# Reshaping a nanobody against a flavodoxin-like domain

A leucine on a strand stands out among the largely charged and polar residues of this site, which also takes in the face of a helix. It belongs to the target, a flavodoxin-like domain-containing protein from Eubacteriales, and the binder is a nanobody. Every structure and binding effect described here is computed, not measured.

Target sequence: MKTAFVFYSYTGKTRALAEKRAGKEQAELIEIKEKKRRSTVAAYVLGSLAARRQKRAEIEPVAADFADYDKIVVAVPLWAGFPAPAFNSILELLPRGAKVELIITSGSGNSTGSREKTMALAASKGVQIVSYEDVKTAE

Starting nanobody: QVQLVESGGALVQPGGSLRLSCAASGFTISGGLMRWYRQAPGKEREWVAGMMMPDGSTSYEDSVKGRFTISRDDARNTVYLQMNSLKPEDTAVYYCNVQLGGMYWGQGTQVTVSS

The predicted pose of the binder on its target:
Amino acid sequence: MKTAFVFYSYTGKTRALAEKRAGKEQAELIEIKEKKRRSTVAAYVLGSLAARRQKRAEIEPVAADFADYDKIVVAVPLWAGFPAPAFNSILELLPRGAKVELIITSGSGNSTGSREKTMALAASKGVQIVSYEDVKTAE
Amino acid sequence: QVQLVESGGALVQPGGSLRLSCAASGFTISGGLMRWYRQAPGKEREWVAGMMMPDGSTSYEDSVKGRFTISRDDARNTVYLQMNSLKPEDTAVYYCNVQLGGMYWGQGTQVTVSS
């Protein structure tokens, strides 16, 4: 079984989770990076607005071909109740019909306010979220 | 050709220390995600530690945290696993692994912790 573990991290908390989880699954770890790192203020103000509007982020090119994997795990942080904009960019990289295990990281461990919209966005891109997990990150 | 060669496995007493080496060839370790795994008899292979290059950030399985340390020597193109306060439960074949757009494995080195 060939697994891709795809993640976006801003503060490093999602990256720490991703490294451990990918290690345990013997998965290939794939970091999604934005072309320009947001300042803390820009993340709180502009990034949160983009997340609520389900806008994409401009990301660095990704060399992986996700059709090559049997299992795809996606981990992203929650910004203002929504997955960070990089999540929406990740959906564009996935082949139509892809089955995804989704992990949402946050300080609260609760993304229920956006779950339906997140599931609907994925479905609109032909992506099936087969597992949805909230993980509370340590401060 | 990507190759990983582990060495340094030995028989040691409980409470002892041992350093494993993973010599890499065919690639530069600064370009990869380096990991250590172990497999005890009758058990599934389990992740032990990882180091993300190039920043060298490290992570550890909970049962080894504080006792094991992953490190690198770029000049020798080698990754190490320093194992302190060894316990009988640490007995396993230890494998080095690298991610380079694919997964590559070493042959393993045997560590036995026994009085």

Numbering runs sequentially along each chain rather than by an antibody scheme. Each trial applies one or more swaps to the baseline, the best design so far.

## 1. Arg35→Lys

The Arg35→Lys variant's predicted binding falls far below the baseline's. Arg35, in the binder's CDR1 loop, rests against target Gly23 and hydrogen-bonds to the backbone of target Ala27. With lysine, no reliable bound arrangement emerges. The positive charge is preserved, so arginine's reach and flat, hydrogen-bonding tip probably matter.

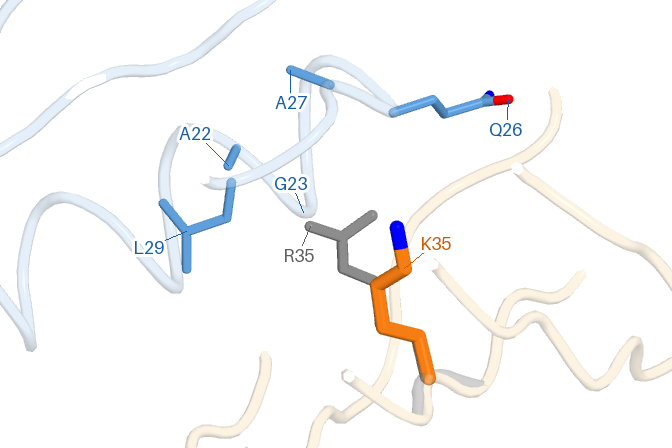
Arg35→Lys is overlaid on the earlier pose near target Gly23 and Ala27, with the old side chain gray, the new one orange and target residues blue. Dashes in these pictures mark polar contacts in a single prediction; the text follows the consensus of the predictions, so the two can differ.

## 2. Gln99→Trp

Next comes the binder carrying Gln99→Trp, which is predicted to bind far worse than the baseline. Gln99, in CDR3, lies against target Glu28 and Leu29 and hydrogen-bonds to the latter's backbone. The variant cannot be placed with confidence, perhaps because a bulky ring cannot reproduce the slim amide's fit along the strand.

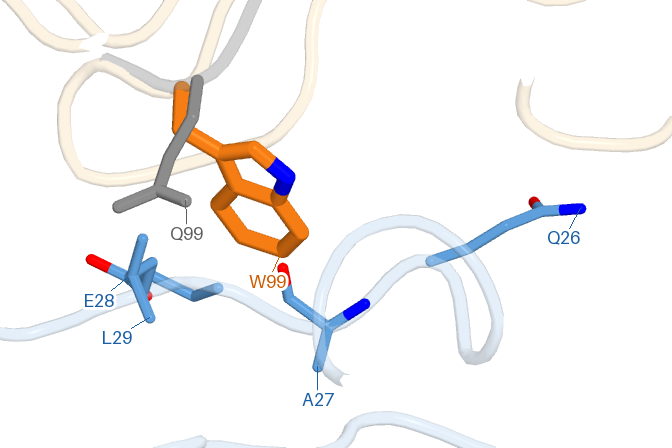
Gln99→Trp is shown beside target Glu28 and Leu29.

## 3. Gly50→Phe

For predicted binding, Gly50→Phe is detrimental. Gly50, in CDR2, only grazes target Glu19, whereas phenylalanine presses on both Glu19 and Leu29. However, binder Arg35 loses contact with target Gly23, and binder Met52 with target Glu19. The ring seems to make its contacts at its neighbors' expense.

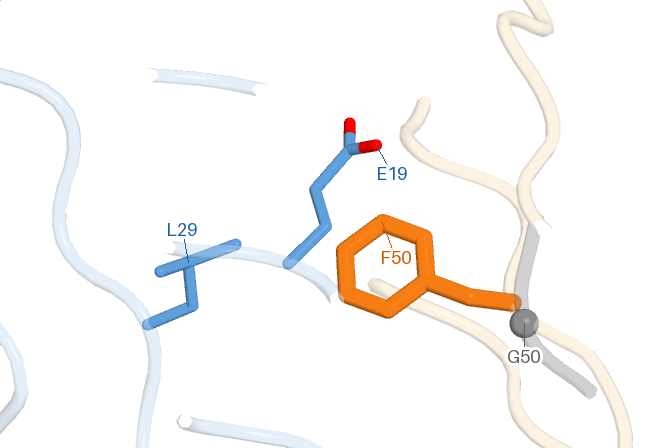
Gly50→Phe is shown with target Glu19 and Leu29.

## 4. Gln99→Tyr

Carrying Gln99→Tyr, the modelled complex appears far less stable than the baseline. No dependable pose replaces the one in which glutamine bonds to the backbone of target Leu29. Tyrosine can also form hydrogen bonds, but, like tryptophan, it may be too large and rigid for this spot.

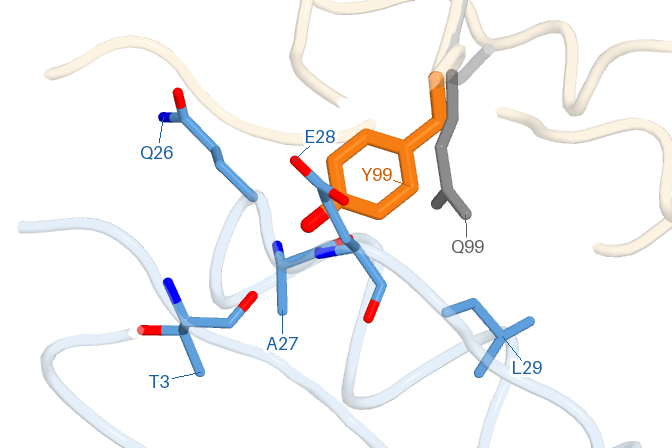
Gln99→Tyr is overlaid on the earlier pose near target Glu28 and Leu29.

## 5. Met103→Leu

Met103→Leu is expected to leave the binder holding the target more tightly. Both side chains at this CDR3 position lean on target Glu28, so the contacts alone do not explain the gain. Leucine is less flexible and may give up less freedom on binding. The swap enters the baseline.

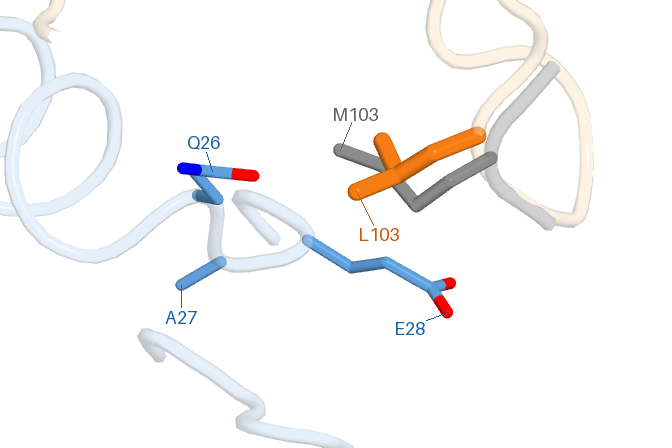
Met103→Leu is shown beside target Gln26, Ala27 and Glu28.

## 6. Met52→Arg + Gln99→Met + Gly101→Tyr

With Met52→Arg + Gln99→Met + Gly101→Tyr in place, the binder is predicted to fall far short of the baseline. Beforehand, its Met52 touches target Arg15, Glu19 and Leu29, its Gln99 bonds to the target's strand, and its Gly101 skims target Glu28. Afterward, its placement is uncertain. Repulsion from target Arg15, a lost hydrogen bond or added bulk could each contribute, but none can be singled out.

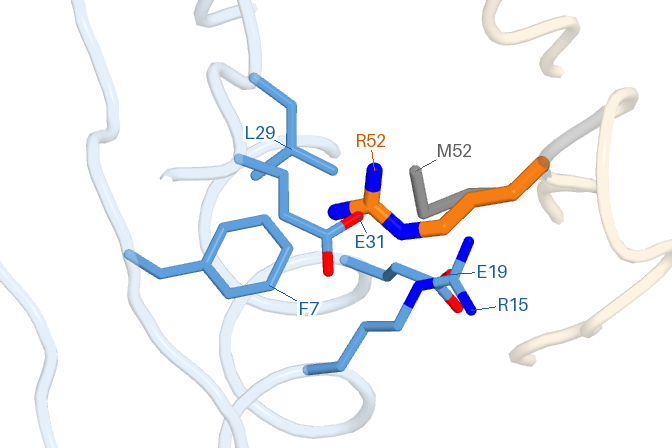
Met52→Arg is overlaid on the earlier pose near target Arg15, Glu19 and Leu29.

## 7. Gly32→His

The Gly32→His variant's computed binding surpasses the baseline's. Neither residue at this CDR1 position keeps a lasting contact with the target, so the interface offers no direct explanation. Replacing a flexible glycine might steady the loop. The swap is carried forward alongside Leu103.

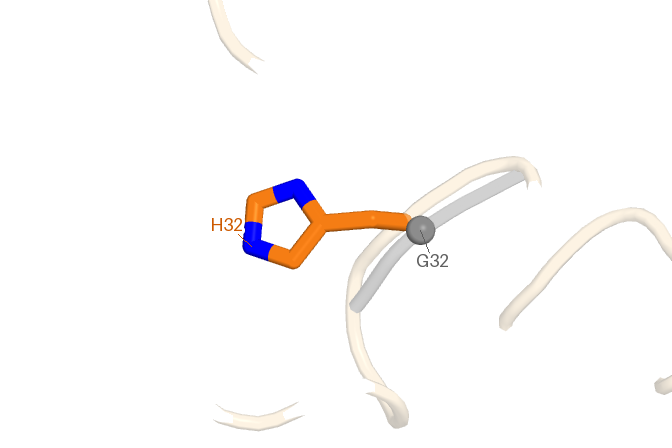
Gly32→His is shown with no target residue near enough to draw.

## 8. Leu103→His

Consider the binder carrying Leu103→His, which trails the baseline by a wide margin in predicted binding. Leucine's contact with target Glu28 disappears, while histidine settles against target Gln26 and hydrogen-bonds to the backbone of Gln26 and Ala27. Polar groups must shed water to form such bonds, and these may not repay that cost.

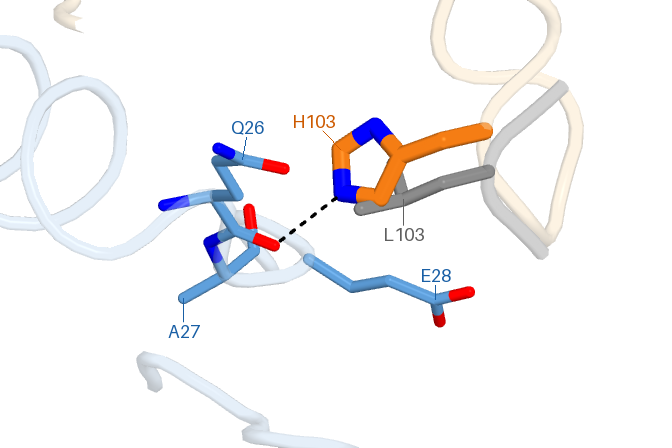
Leu103→His is shown beside target Gln26, Ala27 and Glu28.

## 9. Met34→Val + Pro54→Asp + Ser59→Ile

As far as modelled binding goes, Met34→Val + Pro54→Asp + Ser59→Ile is beneficial. Binder position 34 has no persistent target contact before or after. In CDR2, Asp54 replaces an unengaged proline and forms a salt bridge with target Lys33, though it also sits near the like-charged target Glu31. Where serine only brushes target Glu19, Ile59 lies across Ala16, Glu19 and Lys20 of the target helix, whose methyl group and carbon stems suit a nonpolar partner.

Target Glu19 also changes partners, losing a hydrogen bond from binder Ser57 while gaining one from binder Trp47, along with close contact and a salt bridge from binder Arg35. No single swap can claim the credit, and all three join the baseline.

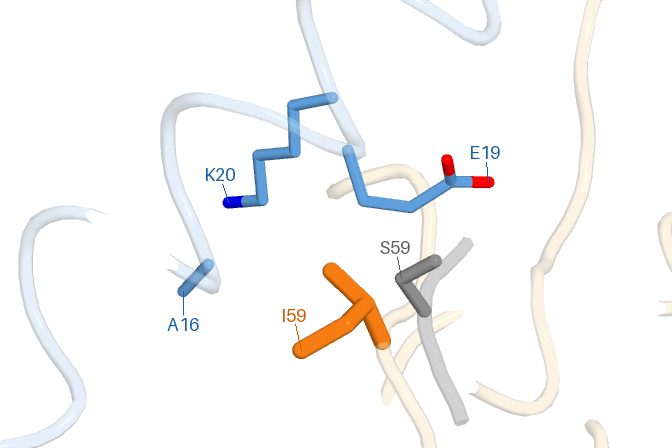
Ser59→Ile is shown with target Ala16, Glu19 and Lys20.

## 10. Leu103→Tyr

With Leu103→Tyr, the computed complex looks much less stable than the baseline. Tyrosine keeps the contact with target Glu28, spreads onto Gln26 and Ala27, and hydrogen-bonds to the Ala27 backbone. Elsewhere, binder Asp54 gains a salt bridge to target Arg15, but binder Met53 loses its backbone hydrogen bond to that arginine and its contact with target Leu29. Binder Arg35 also sits less snugly against target Glu19. As with histidine, a polar ring reaching for the target's backbone seems a poor substitute for leucine.

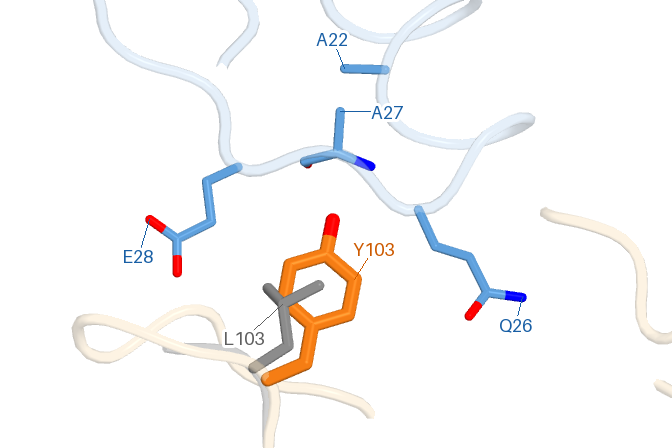
Leu103→Tyr is shown beside target Gln26, Ala27 and Glu28.

## 11. Gly50→Trp + Ile59→Asp + Leu103→His

Gly50→Trp + Ile59→Asp + Leu103→His is predicted to leave the binder holding on far less tightly. No trustworthy pose remains. Tryptophan adds bulk near target Glu19, and aspartate puts a like charge where isoleucine touches that glutamate in the baseline. His103 is already unfavorable alone, so what the other swaps contribute is unclear.

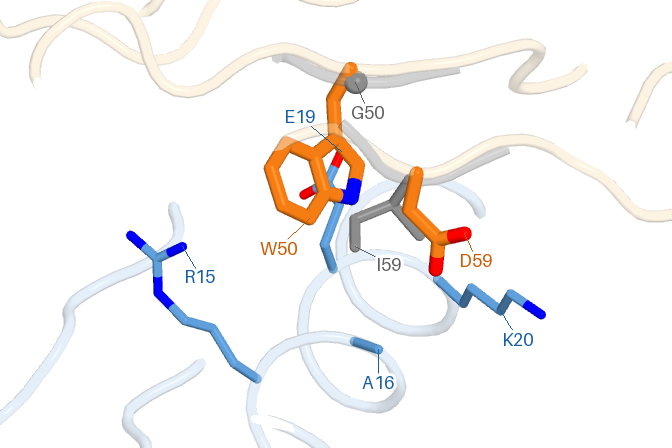
Ile59→Asp + Gly50→Trp is overlaid on the earlier pose near target Ala16, Glu19 and Lys20.

## 12. Arg35→Tyr

Once Arg35→Tyr is in place, the binder greatly underperforms the baseline in the predictions. Tyrosine still touches target Gly23 and hydrogen-bonds to the backbone of Glu19 and Gly23, but arginine's salt bridge to Glu19 and bond to Ala27 are gone. Binder Trp47 lets go of target Glu19, and target Arg15 trades its bond to binder Met53 for a salt bridge with binder Asp54. A neutral ring apparently cannot tie helix to strand as arginine does.

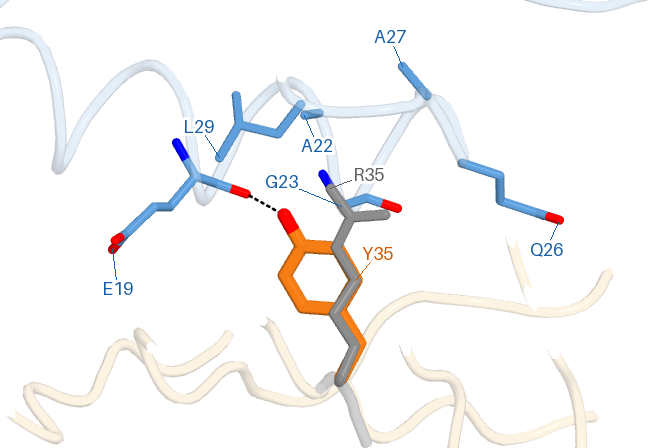
Arg35→Tyr is shown with target Glu19, Gly23 and Ala27.

## 13. Leu103→Pro

The Leu103→Pro variant's expected binding is far weaker than the baseline's. Proline gives up target Glu28 and finds no regular partner. Binder Met53 also disengages from target Arg15 and Leu29, although binder Asp54 pairs with that arginine. Nonpolar character is evidently not enough: proline lacks leucine's reach and may distort CDR3.

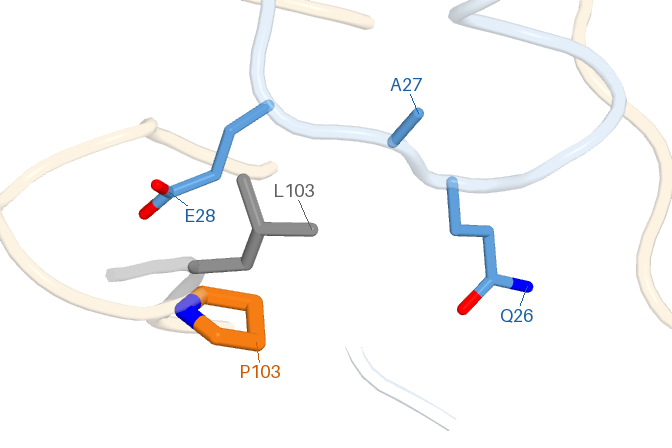
Leu103→Pro is shown beside target Gln26, Ala27 and Glu28.

## 14. Gly50→Ile

Now the binder carries Gly50→Ile, which puts its predicted binding far behind the baseline's. Glycine sits just within reach of target Glu19, while the isoleucine variant has no well-defined bound position. Together with the phenylalanine result, this suggests there is little room for a large side chain.

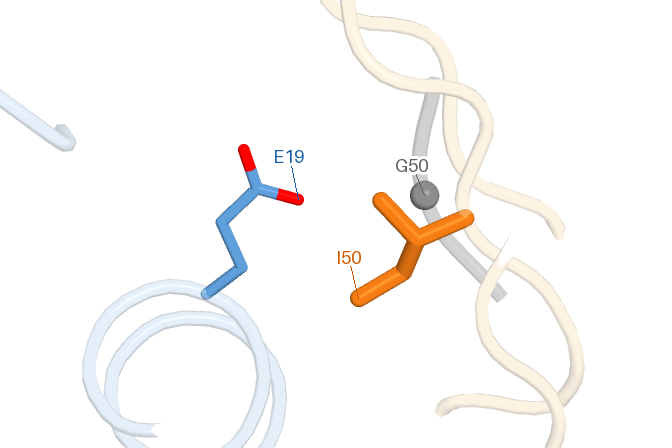
Gly50→Ile is shown beside target Glu19.

## 15. Leu33→Val

In terms of computed binding, Leu33→Val is harmful. Leu33, in CDR1, meets target Leu29 in a hydrophobic contact that the shorter valine does not maintain. Binder Trp47 loses its hold on target Glu19, and binder Arg35 no longer nestles against it. A new salt bridge between binder Asp54 and target Arg15 does not appear to compensate.

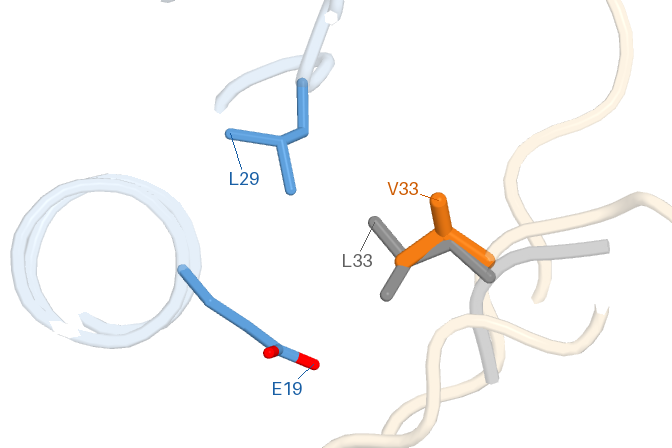
Leu33→Val is shown with target Glu19 and Leu29.

## 16. Met52→Pro

Carrying Met52→Pro, the predicted complex appears less stable than the baseline. Methionine spans target Arg15, Glu19 and Leu29, whereas proline reaches only Glu19. That glutamate also loses its salt bridge and close contact with binder Arg35 and its hydrogen bond with binder Trp47. A long, pliable, uncharged side chain probably fills the space between helix and strand better.

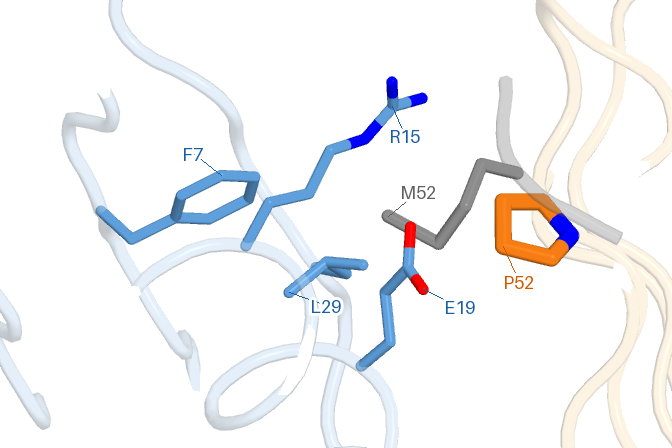
Met52→Pro is shown with target Phe7, Arg15, Glu19 and Leu29.

## 17. Arg35→Leu

Arg35→Leu is expected to loosen the binder's grip greatly. The variant yields no convincing pose. Leucine can supply neither the salt bridge to target Glu19 nor the hydrogen bond to target Ala27. With lysine and tyrosine also unfavorable, the position seems to need arginine's charge and shape together.

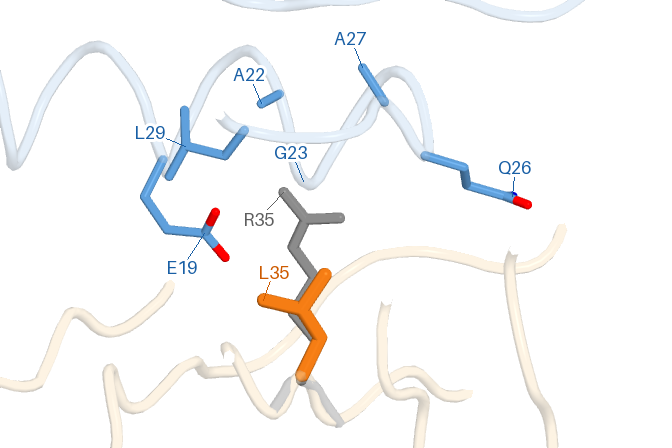
Arg35→Leu is overlaid on the earlier pose near target Glu19, Gly23 and Ala27.

## 18. Arg35→Ile + Gly50→Tyr + Met53→Leu

With Arg35→Ile + Gly50→Tyr + Met53→Leu in place, the binder is predicted to do far worse than the baseline. Its position on the target is unresolved. The swaps remove arginine's polar links, add a ring near target Glu19 and alter a side chain that touches target Leu29. Earlier trials cast suspicion on the first two, but their effects cannot be separated here.

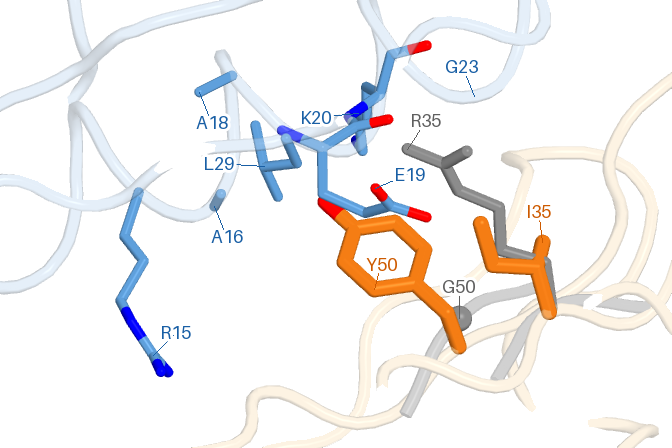
Arg35→Ile + Gly50→Tyr is overlaid on the earlier pose near target Glu19, Gly23 and Leu29.

## The final design

The best design is the baseline established in trial 9, carrying Gly32→His + Met34→Val + Pro54→Asp + Ser59→Ile + Met103→Leu. It is predicted to bind far better than the starting nanobody, and its interface is modelled with confidence.

Final nanobody: QVQLVESGGALVQPGGSLRLSCAASGFTISGHLVRWYRQAPGKEREWVAGMMMDDGSTIYEDSVKGRFTISRDDARNTVYLQMNSLKPEDTAVYYCNVQLGGLYWGQGTQVTVSS

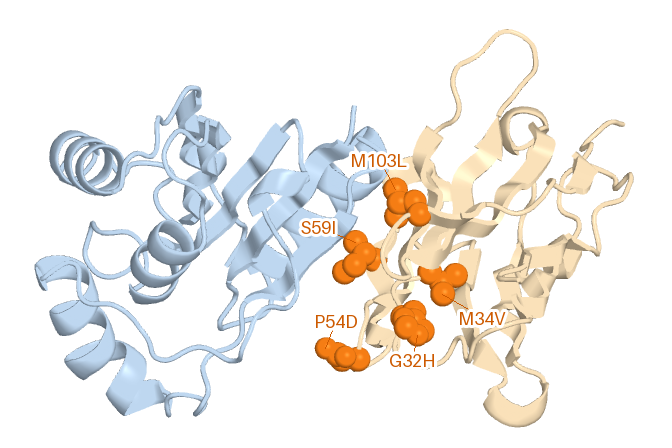
The whole final complex shows the target in pale blue, the binder in pale orange and side chains that differ from the start as orange spheres.

## What this target wants from a binder

The predictions favor a binder that grips helix and strand together. They call for arginine at binder position 35, linking target Glu19 to the backbone of target Ala27, and a slim glutamine at 99, bonding to the backbone of target Leu29. Nonpolar side chains long enough to reach that leucine are preferred at binder positions 33 and 52, as Leu33 and Met52 provide. Against target Glu28, leucine is the best residue tried at binder position 103.

Around this core, the favored binder has His32, with no steady role at the interface, and the group of Val34, acidic Asp54 and nonpolar Ile59, supported only in combination. Its aromatic framework residues Tyr37, Trp47 and Trp105 cover the target from Glu19 to Gln26, while its Asp55 and Asp62 pair with target Arg15 and Lys20, respectively. None of those aromatic residues or those two aspartates is tested by a swap.

The predictions disfavor replacing binder Arg35, adding bulk at Gly50, putting aromatic rings at 99 or 103, shortening Leu33, and placing proline at 52 or 103. They also caution against judging a swap by its new contacts alone, since a local gain can come with losses across the interface.